Scientist: The target is a DUF4265 domain-containing protein from unclassified Roseateles: MAVWQFDVQLFQVSLDVPLPSGTRGEAWRLLPARFGANVALVDGWIAFGDEAGNRVDLVELEHDECELHARFDARSSDLEDFVARVCELAIQLGCQFYCDELSETIAPVPAALKHALQRSVAWRYALDPGSFLSGL

The starting nanobody, numbered sequentially along its chain, is: EVQLVESGGGVVQPGGSLRLSCAASGSVSSDNIMAWYRQAPGKQRELVALIDSDGYTSSADSVKGRFTISRVNAKDTVYLQMNSLRPEDTALYYCYMLQKEGSSLRSYWGQGTLVTVSS

Backbone model:
């Protein structure tokens, strides 16, 4: 993971519980439609969108379960649109977000997710990389 | 763990040029930031220039137009081309790398290479 990247996990019940097979099937329907082309990063780990930038990852697990992770490139010019699309995905799948960096659960609302992103290391770096490194 | 080894420092006349190199080895992430800092006698260490793995750069105002940072990712190596050198550029120049390891940021420093600009 890069300094300019911000990650959240989509979850329904708790982080310990993978998304069920019904959600995995729905994810395979929704992700190409909303985020575009995919690439397998490794077997069972599929990125949708920009592999090096804004993307959503589907991690396939046993028993047709899965995990979903959204990765934000804070340097990206389309962050506001991507925030909205990730929130729409989460709402459709009955998910909230968890950010490990902030140790916070985040509602699937664009303002809430954008606010979390703006508190991240990734945002601080992307805003002014020189000032970020100087302040370390 | 990452090790950084600088080279290319030396003594040069005002108006001259030098090229610094820094090779990183060990557990180098593909998504890191490399930078050059410098510290002159009696002064605080300051950021000179940075470059991320996608080639985005930033430089201190005092060196813009004179210093150029570049990197070759396949070699995990960063360079600082220093032109139009001035006596105030005299300093110990440090290579620096920042990368994420798990959820934590990790900083690595070289031992420094001395640049002396004297008439």
């Amino acid at each position: 993971m890069a300094v300019w990247q911000f990650d959240v996990q989509l979850f329904q019940v708790s982080l310990d519980v993978p998304l069920p097979s019904g959600t995995r099937g729905e994810a395979w329907r929704l992700l190409p439609a909303r985020f575009g082309a995919n690439v397998a990063l490794v077997d069972g780990w599929i990125a949708f969108g920009d592999e090096a930038g804004n993307r959503v990852d589907l991690v396939e697990l046993e028993h047709d379960e899965c995990e979903l992770h959204a990765r934000f490139d804070a340097r990206s010019s389309d962050l506001e649109d991507f925030v909205a699309r990730v929130c729409e995905l989460a709402i459709q799948l009955g998910c909230q977000f968890y950010c490990d960096e902030l140790s916070e659960t985040i509602a699937p609302v664009p303002a809430a997710l954008k606010h979390a992103l703006q508190r991240s290391v990734a945002w601080r770096y992307a805003l002014d990389p020189g000032s970020f490194l100087s302040g370390l | 763990e990452v090790q950084l080894v600088e080279s290319g420092g030396g003594v040069v006349q005002p108006g001259g040029s030098l090229r610094l190199s820094c090779a990183a080895s060990g557990s180098v992430s593909s998504d890191n930031i490399m930078a050059w800092y410098r510290q002159a006698p009696g002064k605080q260490r300051e950021l000179v220039a940075l470059i991320d793995s996608d080639g985005y750069t930033s430089s201190a105002d005092s060196v813009k137009g004179r210093f150029t940072i570049s990197r070759v990712n396949a070699k995990d190596t960063v360079y600082l081309q220093m032109n139009s050198l001035r006596p105030e550029d005299t300093a110990l120049y440090y290579c620096y790398m920042l990368q994420k390891e798990g959820s934590s940021l990790r900083s690595y420093w070289g031992q420094g290479t001395l640049v002396t600009v004297s008439s």

Colleague: Every structure and binding outcome here comes from computation rather than measurement.

Scientist: What does Asp52Leu/Ser53Tyr/Tyr96Phe do to the nanobody?

Colleague: It brings a large predicted loss. In the binder's CDR2, Asp52 rests against target Trp4 and forms a salt bridge with target Arg75, while Ser53 and Tyr96 only graze the surface. Leucine cannot keep that charge pair, a plausible cause, but the candidate has no reliable placement to inspect.

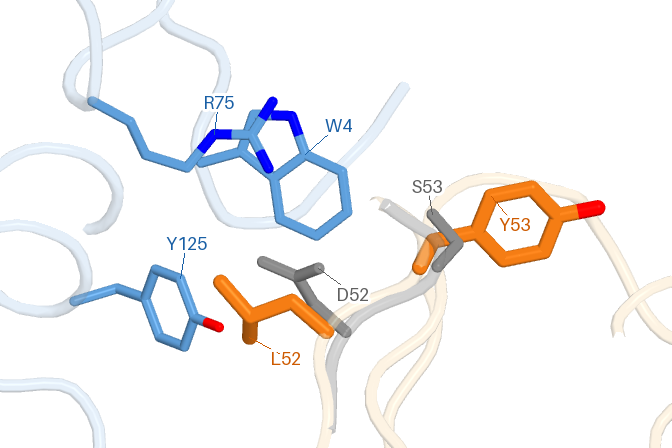
Asp52Leu/Ser53Tyr is overlaid on the earlier pose, with old side chains gray, new ones orange, and target Trp4, Arg75 and Tyr125 blue. Each close-up shows one of several predicted models, with close polar atoms joined by dashes; some don't hold up in repeat predictions, and the text doesn't count them.

Scientist: What about Asp54His/Leu98Ile/Lys100Ser?

Colleague: The modelled interface deteriorates sharply. Originally, binder Asp54 pairs with target Arg75. In CDR3, Leu98 meets target Val3 and Leu136, and Lys100 lies along the target's first three residues, hydrogen-bonding to its Gln5 backbone. Serine probably lacks the reach, although the new binding arrangement is uncertain.

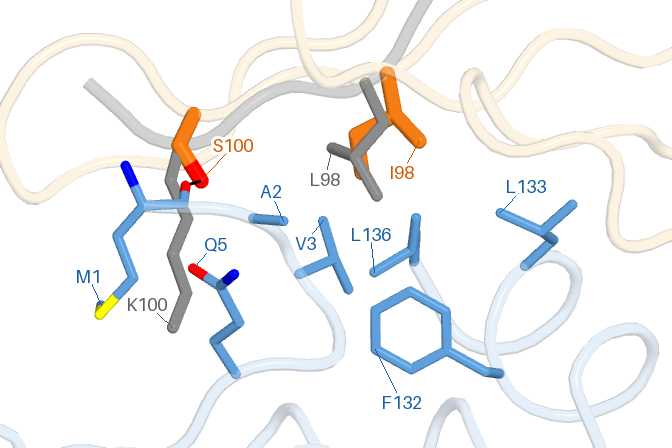
Lys100Ser/Leu98Ile appears with target Met1, Val3, Gln5 and Leu136.

Scientist: And Ser58Glu/Lys100Phe/Ser107Gln?

Colleague: The predicted effect is roughly neutral, so the start remains the working design. Phe100 keeps the packing and adds target Val121, but drops the hydrogen bond. Glu58 reaches target Pro129 and the Gly130 backbone, though near the like-charged Asp128, and Gln107 meets target Leu136. These changes may cancel.

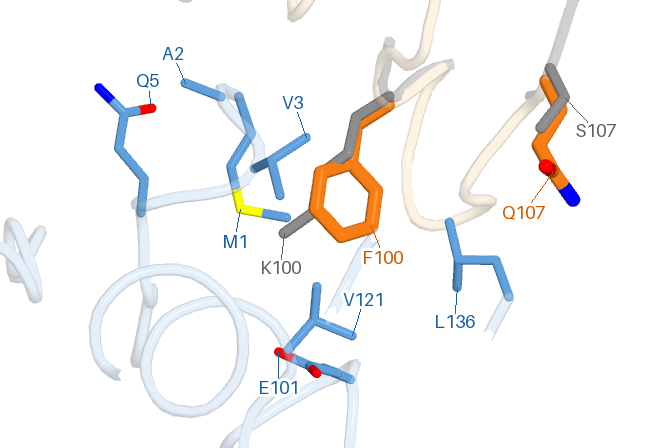
Lys100Phe/Ser107Gln is shown with target Val3, Gln5, Val121 and Leu136.

Scientist: How does Ser30Arg/Lys100Arg/Ser107Gln fare?

Colleague: It gives a predicted gain and becomes the working design. Arg100, with more hydrogen-bond donors than lysine, bonds to the target backbone at Ala2 and Val3 as well as Gln5. Gln107 again meets target Leu136, while Arg30 finds no lasting partner. The additions seem to outweigh binder Ile33 slipping off target Leu133.

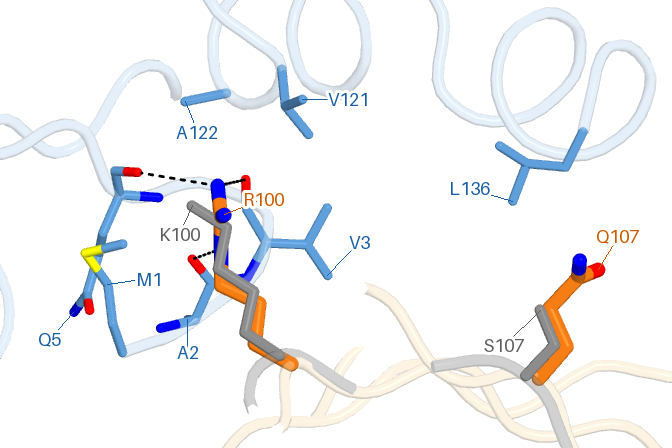
Lys100Arg/Ser107Gln appears beside target Ala2, Val3, Gln5 and Leu136.

Scientist: From there, what does Asp31Val/Ser53Met/Arg100Phe/Gln107Glu do?

Colleague: The predicted effect is strongly negative, with no dependable pose. Phenylalanine cannot donate Arg100's side-chain hydrogen bonds, but it appeared in a neutral candidate earlier, so it may not explain everything. Binder Asp31's packing against target Ala2 and Trp4, and Gln107's against target Leu136, could also suffer.

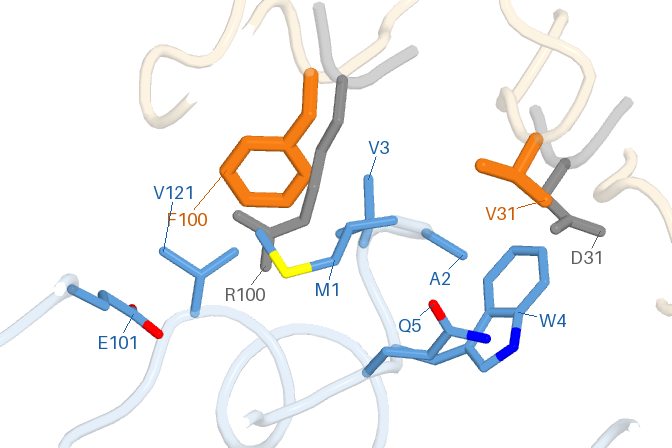
Arg100Phe/Asp31Val is drawn with target Ala2, Val3, Trp4 and Gln5.

Scientist: What happens with Ile33Thr/Leu50Phe/Tyr56Phe/Arg100Tyr?

Colleague: The modelled interface deteriorates. Tyr100 still covers the target's N-terminus but loses the bonds to its backbone, and binder Asp31 leaves target Trp4. Phe50 and Phe56 behave much like their predecessors. New hydrogen bonds from binder Thr33 and Asp52 to target Tyr125 apparently fail to compensate.

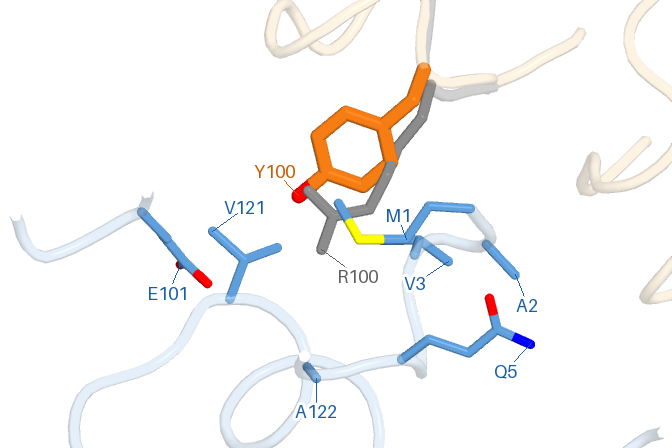
Arg100Tyr is shown with target Met1, Ala2, Val3 and Gln5.

Scientist: And Ala35Pro/Ser53Thr/Leu105Phe?

Colleague: A large predicted loss follows, and the binder cannot be placed with confidence. All three original residues only brush the target, so their contacts explain little. Proline removes a backbone hydrogen-bond donor and might distort the strand at the end of CDR1.

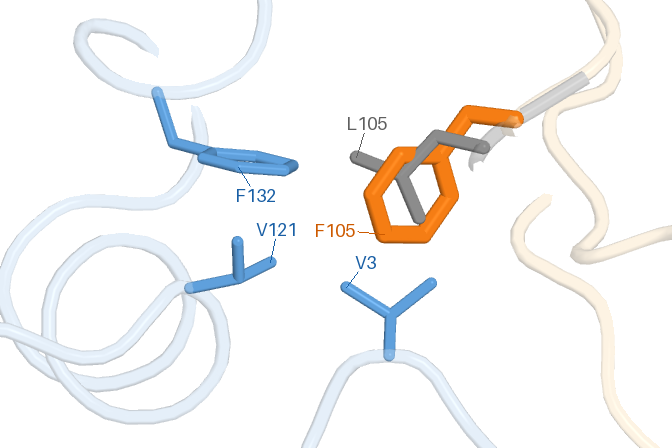
Leu105Phe appears with target Val3, Val121 and Phe132.

Scientist: What comes of Leu50Phe/Asp52Trp/Arg100Leu?

Colleague: The modelled interface deteriorates severely, leaving no trustworthy pose. Tryptophan cannot replace Asp52's salt bridge to target Arg75, and leucine lacks Arg100's polar tip. Phe50 previously preserved the packing against target Pro129 and Leu133, so the other two mutations are likelier suspects.

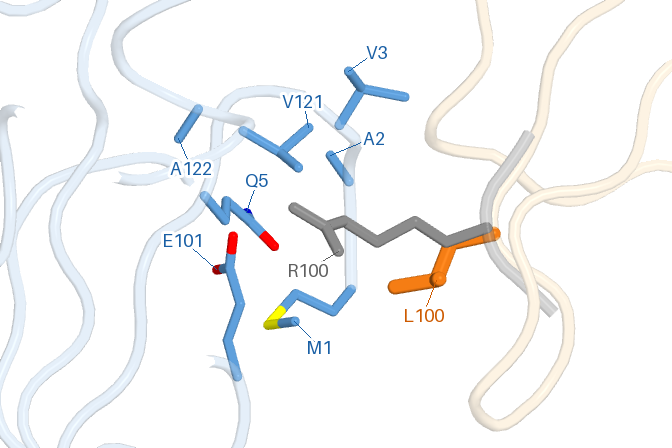
Arg100Leu is overlaid on the earlier pose beside target Met1, Ala2, Val3 and Gln5.

Scientist: How about Ser29Pro/Ser58Glu/Glu101Asp?

Colleague: The predicted effect is positive, and all three mutations enter the working design. Unlike serine, Glu58 reaches target Pro129, despite the target's negative Asp128 nearby. Binder Tyr56 also settles against that proline, while Arg100 gains target Val121 and a salt bridge to the target's Glu101. Binder Pro29 and Asp101 make no persistent contact, so any contribution is presumably indirect, perhaps through loop shape.

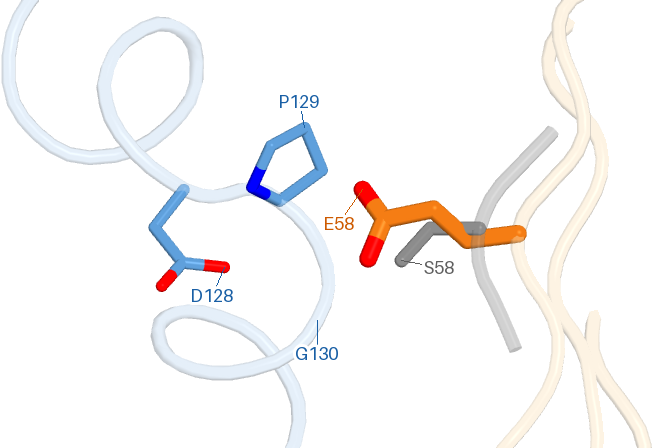
Ser58Glu is drawn with target Asp128, Pro129 and Gly130.

Scientist: What does Asp31Asn/Glu58Ala/Leu105Thr change?

Colleague: It produces a large predicted loss. Asn31 retains the contacts with target Ala2 and Trp4, but Ala58 no longer reaches target Pro129. Where Leu105 sat against target Val121 and Phe132, the smaller, more polar threonine only skims the surface. Reduced packing at both sites may be responsible.

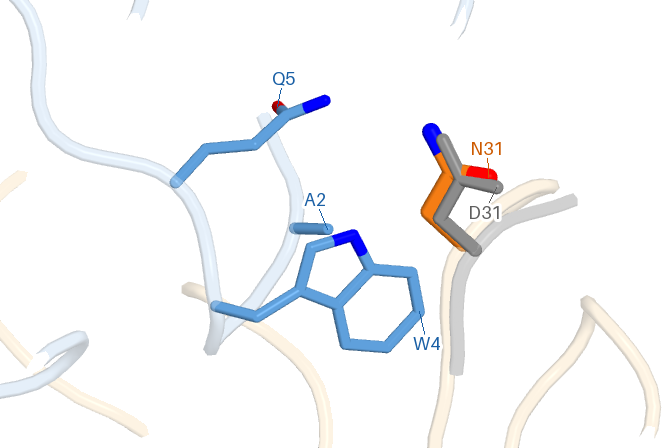
Asp31Asn appears beside target Ala2, Trp4 and Gln5.

Scientist: And Ile33Leu/Tyr56Phe/Tyr96Asn/Arg100Lys?

Colleague: The modelled interface improves, making this the working design. Leu33 trades target Trp4 for Leu133 while keeping Val3 and Tyr125, a hydrophobic setting suited to leucine. Phe56 stays against target Pro129. Lys100 keeps the salt bridge and the bond to target Gln5, loses the bond to target Val3, and adds a backbone-to-backbone bond with target Met1.

Elsewhere, binder Arg30 now forms a salt bridge with target Glu51, and Asp31 swaps its packing for a hydrogen bond to target Gln5. Binder positions 96 and 37 lose their packing and hydrogen bond, respectively, with target Leu133. No single mutation can take the credit.

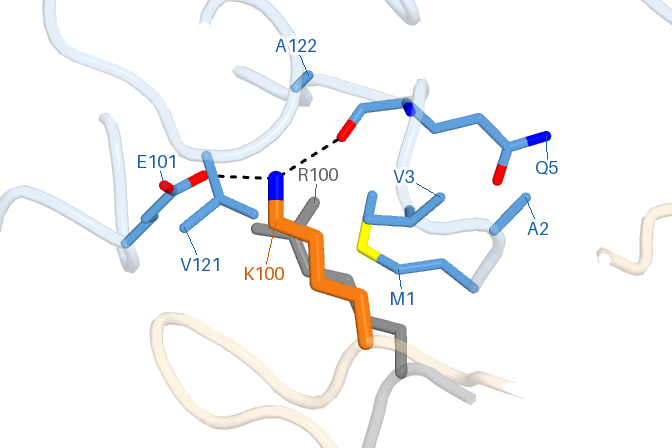
Arg100Lys is shown with target Met1, Val3, Gln5 and Glu101.

Scientist: What is the result of Asp31Met/Glu58Val/Lys100Leu?

Colleague: The predicted effect is negative. Leu100 preserves lysine's packing and main-chain bond, but loses the links to target Gln5 and Glu101. Met31 exchanges a hydrogen bond for contact with target Ala52, and Val58 loses the bond that Glu58 now makes to the target's Gly130 backbone. Packing alone seems an inadequate substitute.

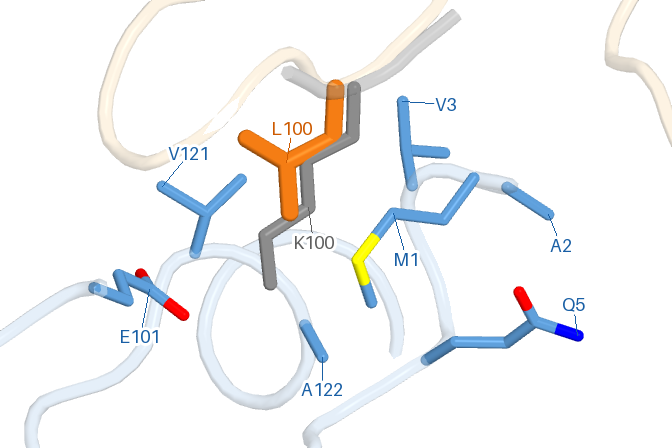
Lys100Leu appears with target Met1, Gln5, Glu101 and Val121.

Scientist: How does Asp31Asn/Phe56Tyr/Lys100Glu/Leu105Ile compare?

Colleague: The modelled interface deteriorates greatly. Glu100 puts a negative charge beside target Glu101, probably turning attraction into repulsion. Asn31 trades the bond to target Gln5 for packing against Trp4, and Tyr56 loosens from target Pro129. Ile105 keeps target Phe132 and adds Val121, so its contacts suggest no harm.

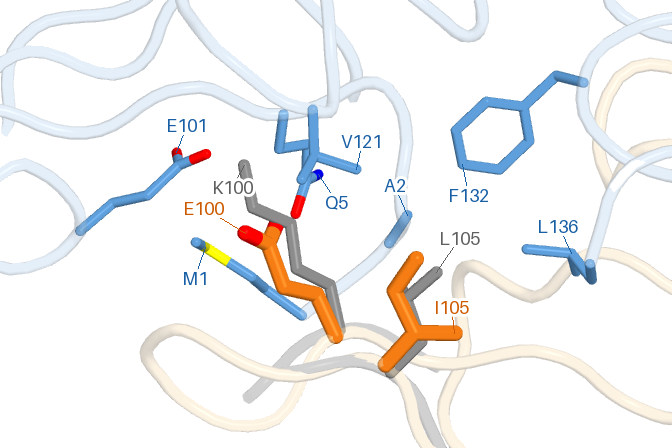
Lys100Glu/Leu105Ile is drawn with target Gln5, Glu101, Val121 and Phe132.

Scientist: What about Ala35Tyr/Asp52Leu/Lys100Trp/Gln107Phe?

Colleague: The predicted loss is large, and no convincing pose emerges. The mutations remove the charges with which Asp52 and Lys100 pair with target Arg75 and Glu101. They also put rings at two positions of glancing contact, where crowding is possible but unconfirmed.

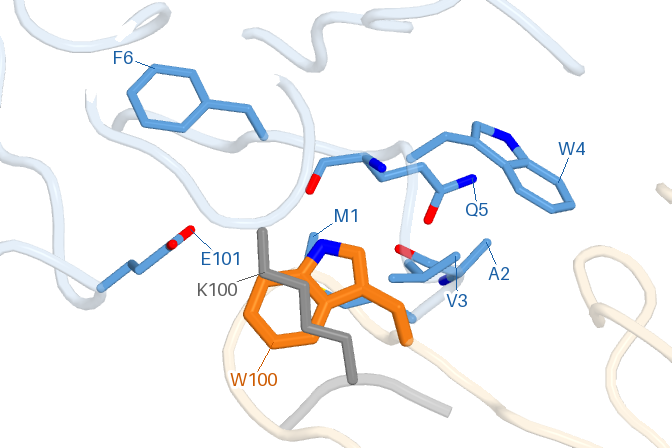
Lys100Trp is overlaid on the earlier pose with target Met1, Val3, Gln5 and Glu101.

Scientist: And Asp31Ser/Ser53Asp/Leu105Asn?

Colleague: Its predicted effect is strongly negative, and the binder sits differently. Ser31 loses the bond to target Gln5, and Asp53 has no stable partner. Position 105 leaves target Phe132 for Gln12, Val13 and Gln96. Asparagine may suit the aromatic patch poorly, though the shifted pose obscures individual effects.

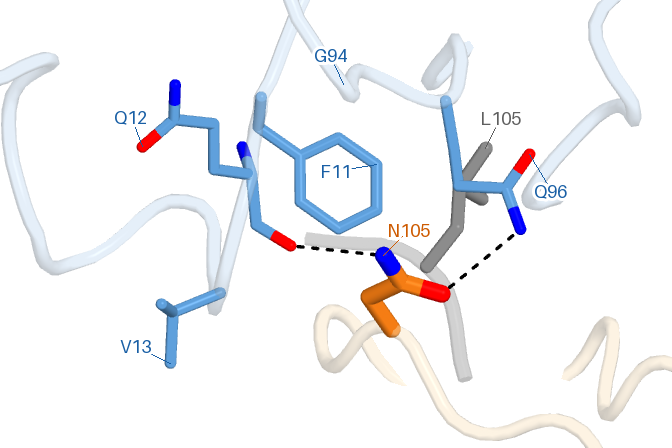
Leu105Asn is shown with the old binder overlaid on the new pose, near target Gln12, Val13 and Gln96.

Scientist: What happens with Asp31Asn/Leu33Val/Glu58Ala/Gln99Tyr?

Colleague: The modelled interface deteriorates sharply. The shorter Val33 retains target Tyr125 but loses Val3 and Leu133. Asn31 and Ala58 give up the hydrogen bonds to target Gln5 and Gly130, while Tyr99 remains peripheral. Those losses seem to outweigh regained contacts, including Asn31's with target Ala2 and Trp4.

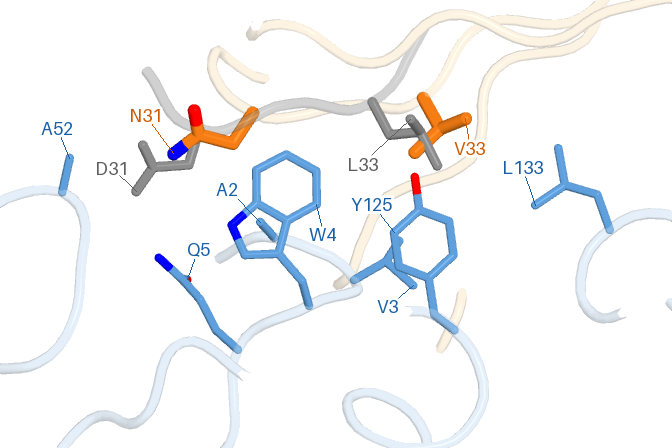
Leu33Val/Asp31Asn appears with target Val3, Gln5, Tyr125 and Leu133.

Scientist: How does Arg30Ser/Glu58Ala/Leu105Thr fare?

Colleague: It brings a predicted loss. Ser30 gives up the salt bridge to target Glu51, and Ala58 the bond to target Gly130. Thr105 still meets target Phe132, but binder Lys100 lifts off target Val3 and Val121, suggesting that the cost is spread across several sites.

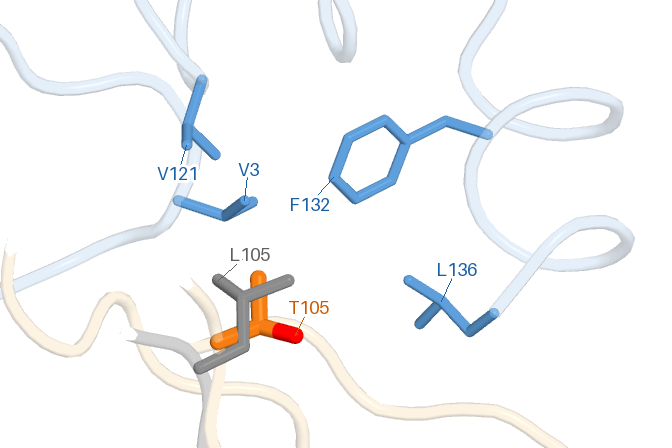
Leu105Thr is drawn with target Val3, Val121, Phe132 and Leu136.

Scientist: Which design is best overall?

Colleague: The working design carrying Ser29Pro/Ser30Arg/Ile33Leu/Tyr56Phe/Ser58Glu/Tyr96Asn/Glu101Asp/Ser107Gln, with lysine restored at 100. It has a confidently modelled interface and a large predicted gain over the start.

Its sequence is: EVQLVESGGGVVQPGGSLRLSCAASGSVPRDNLMAWYRQAPGKQRELVALIDSDGFTESADSVKGRFTISRVNAKDTVYLQMNSLRPEDTALYYCNMLQKDGSSLRQYWGQGTLVTVSS

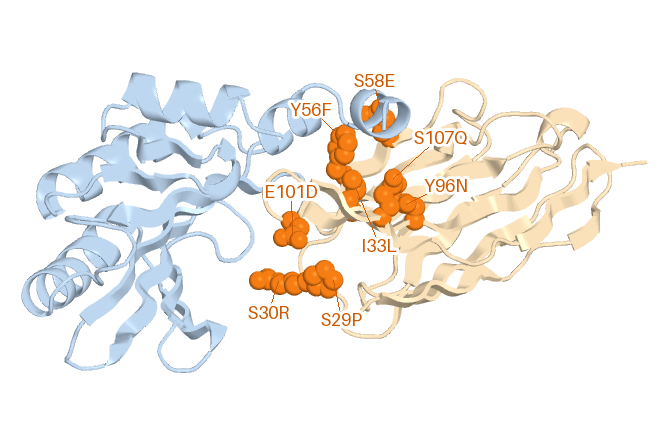
The final complex shows the target in pale blue, the binder in pale orange, and side chains that differ from the start as orange spheres.

Scientist: So what does this target want from a binder?

Colleague: The predictions favor a long, positive side chain at binder position 100, either lysine or arginine, that can lie along the target's N-terminus, bond to its backbone and pair with its Glu101. They also favor binder Asp52 and Asp54 facing target Arg75, and Arg30 facing target Glu51. Binder Asp31 and Glu58 supply hydrogen bonds to target Gln5 and Gly130.

Hydrophobic contacts complete the surface. Binder leucines 33, 47 and 50 gather around target Leu133, Phe56 covers target Pro129, Leu98 spans target Val3 and Leu136, and Leu105 meets target Phe132.

Because the mutations come in groups, individual preferences are inferences. Still, the predictions argue against an acidic or uncharged residue at binder position 100, a hydrophobic one at 52, shorter side chains at 33 or 58, and replacing Asp31 or Leu105.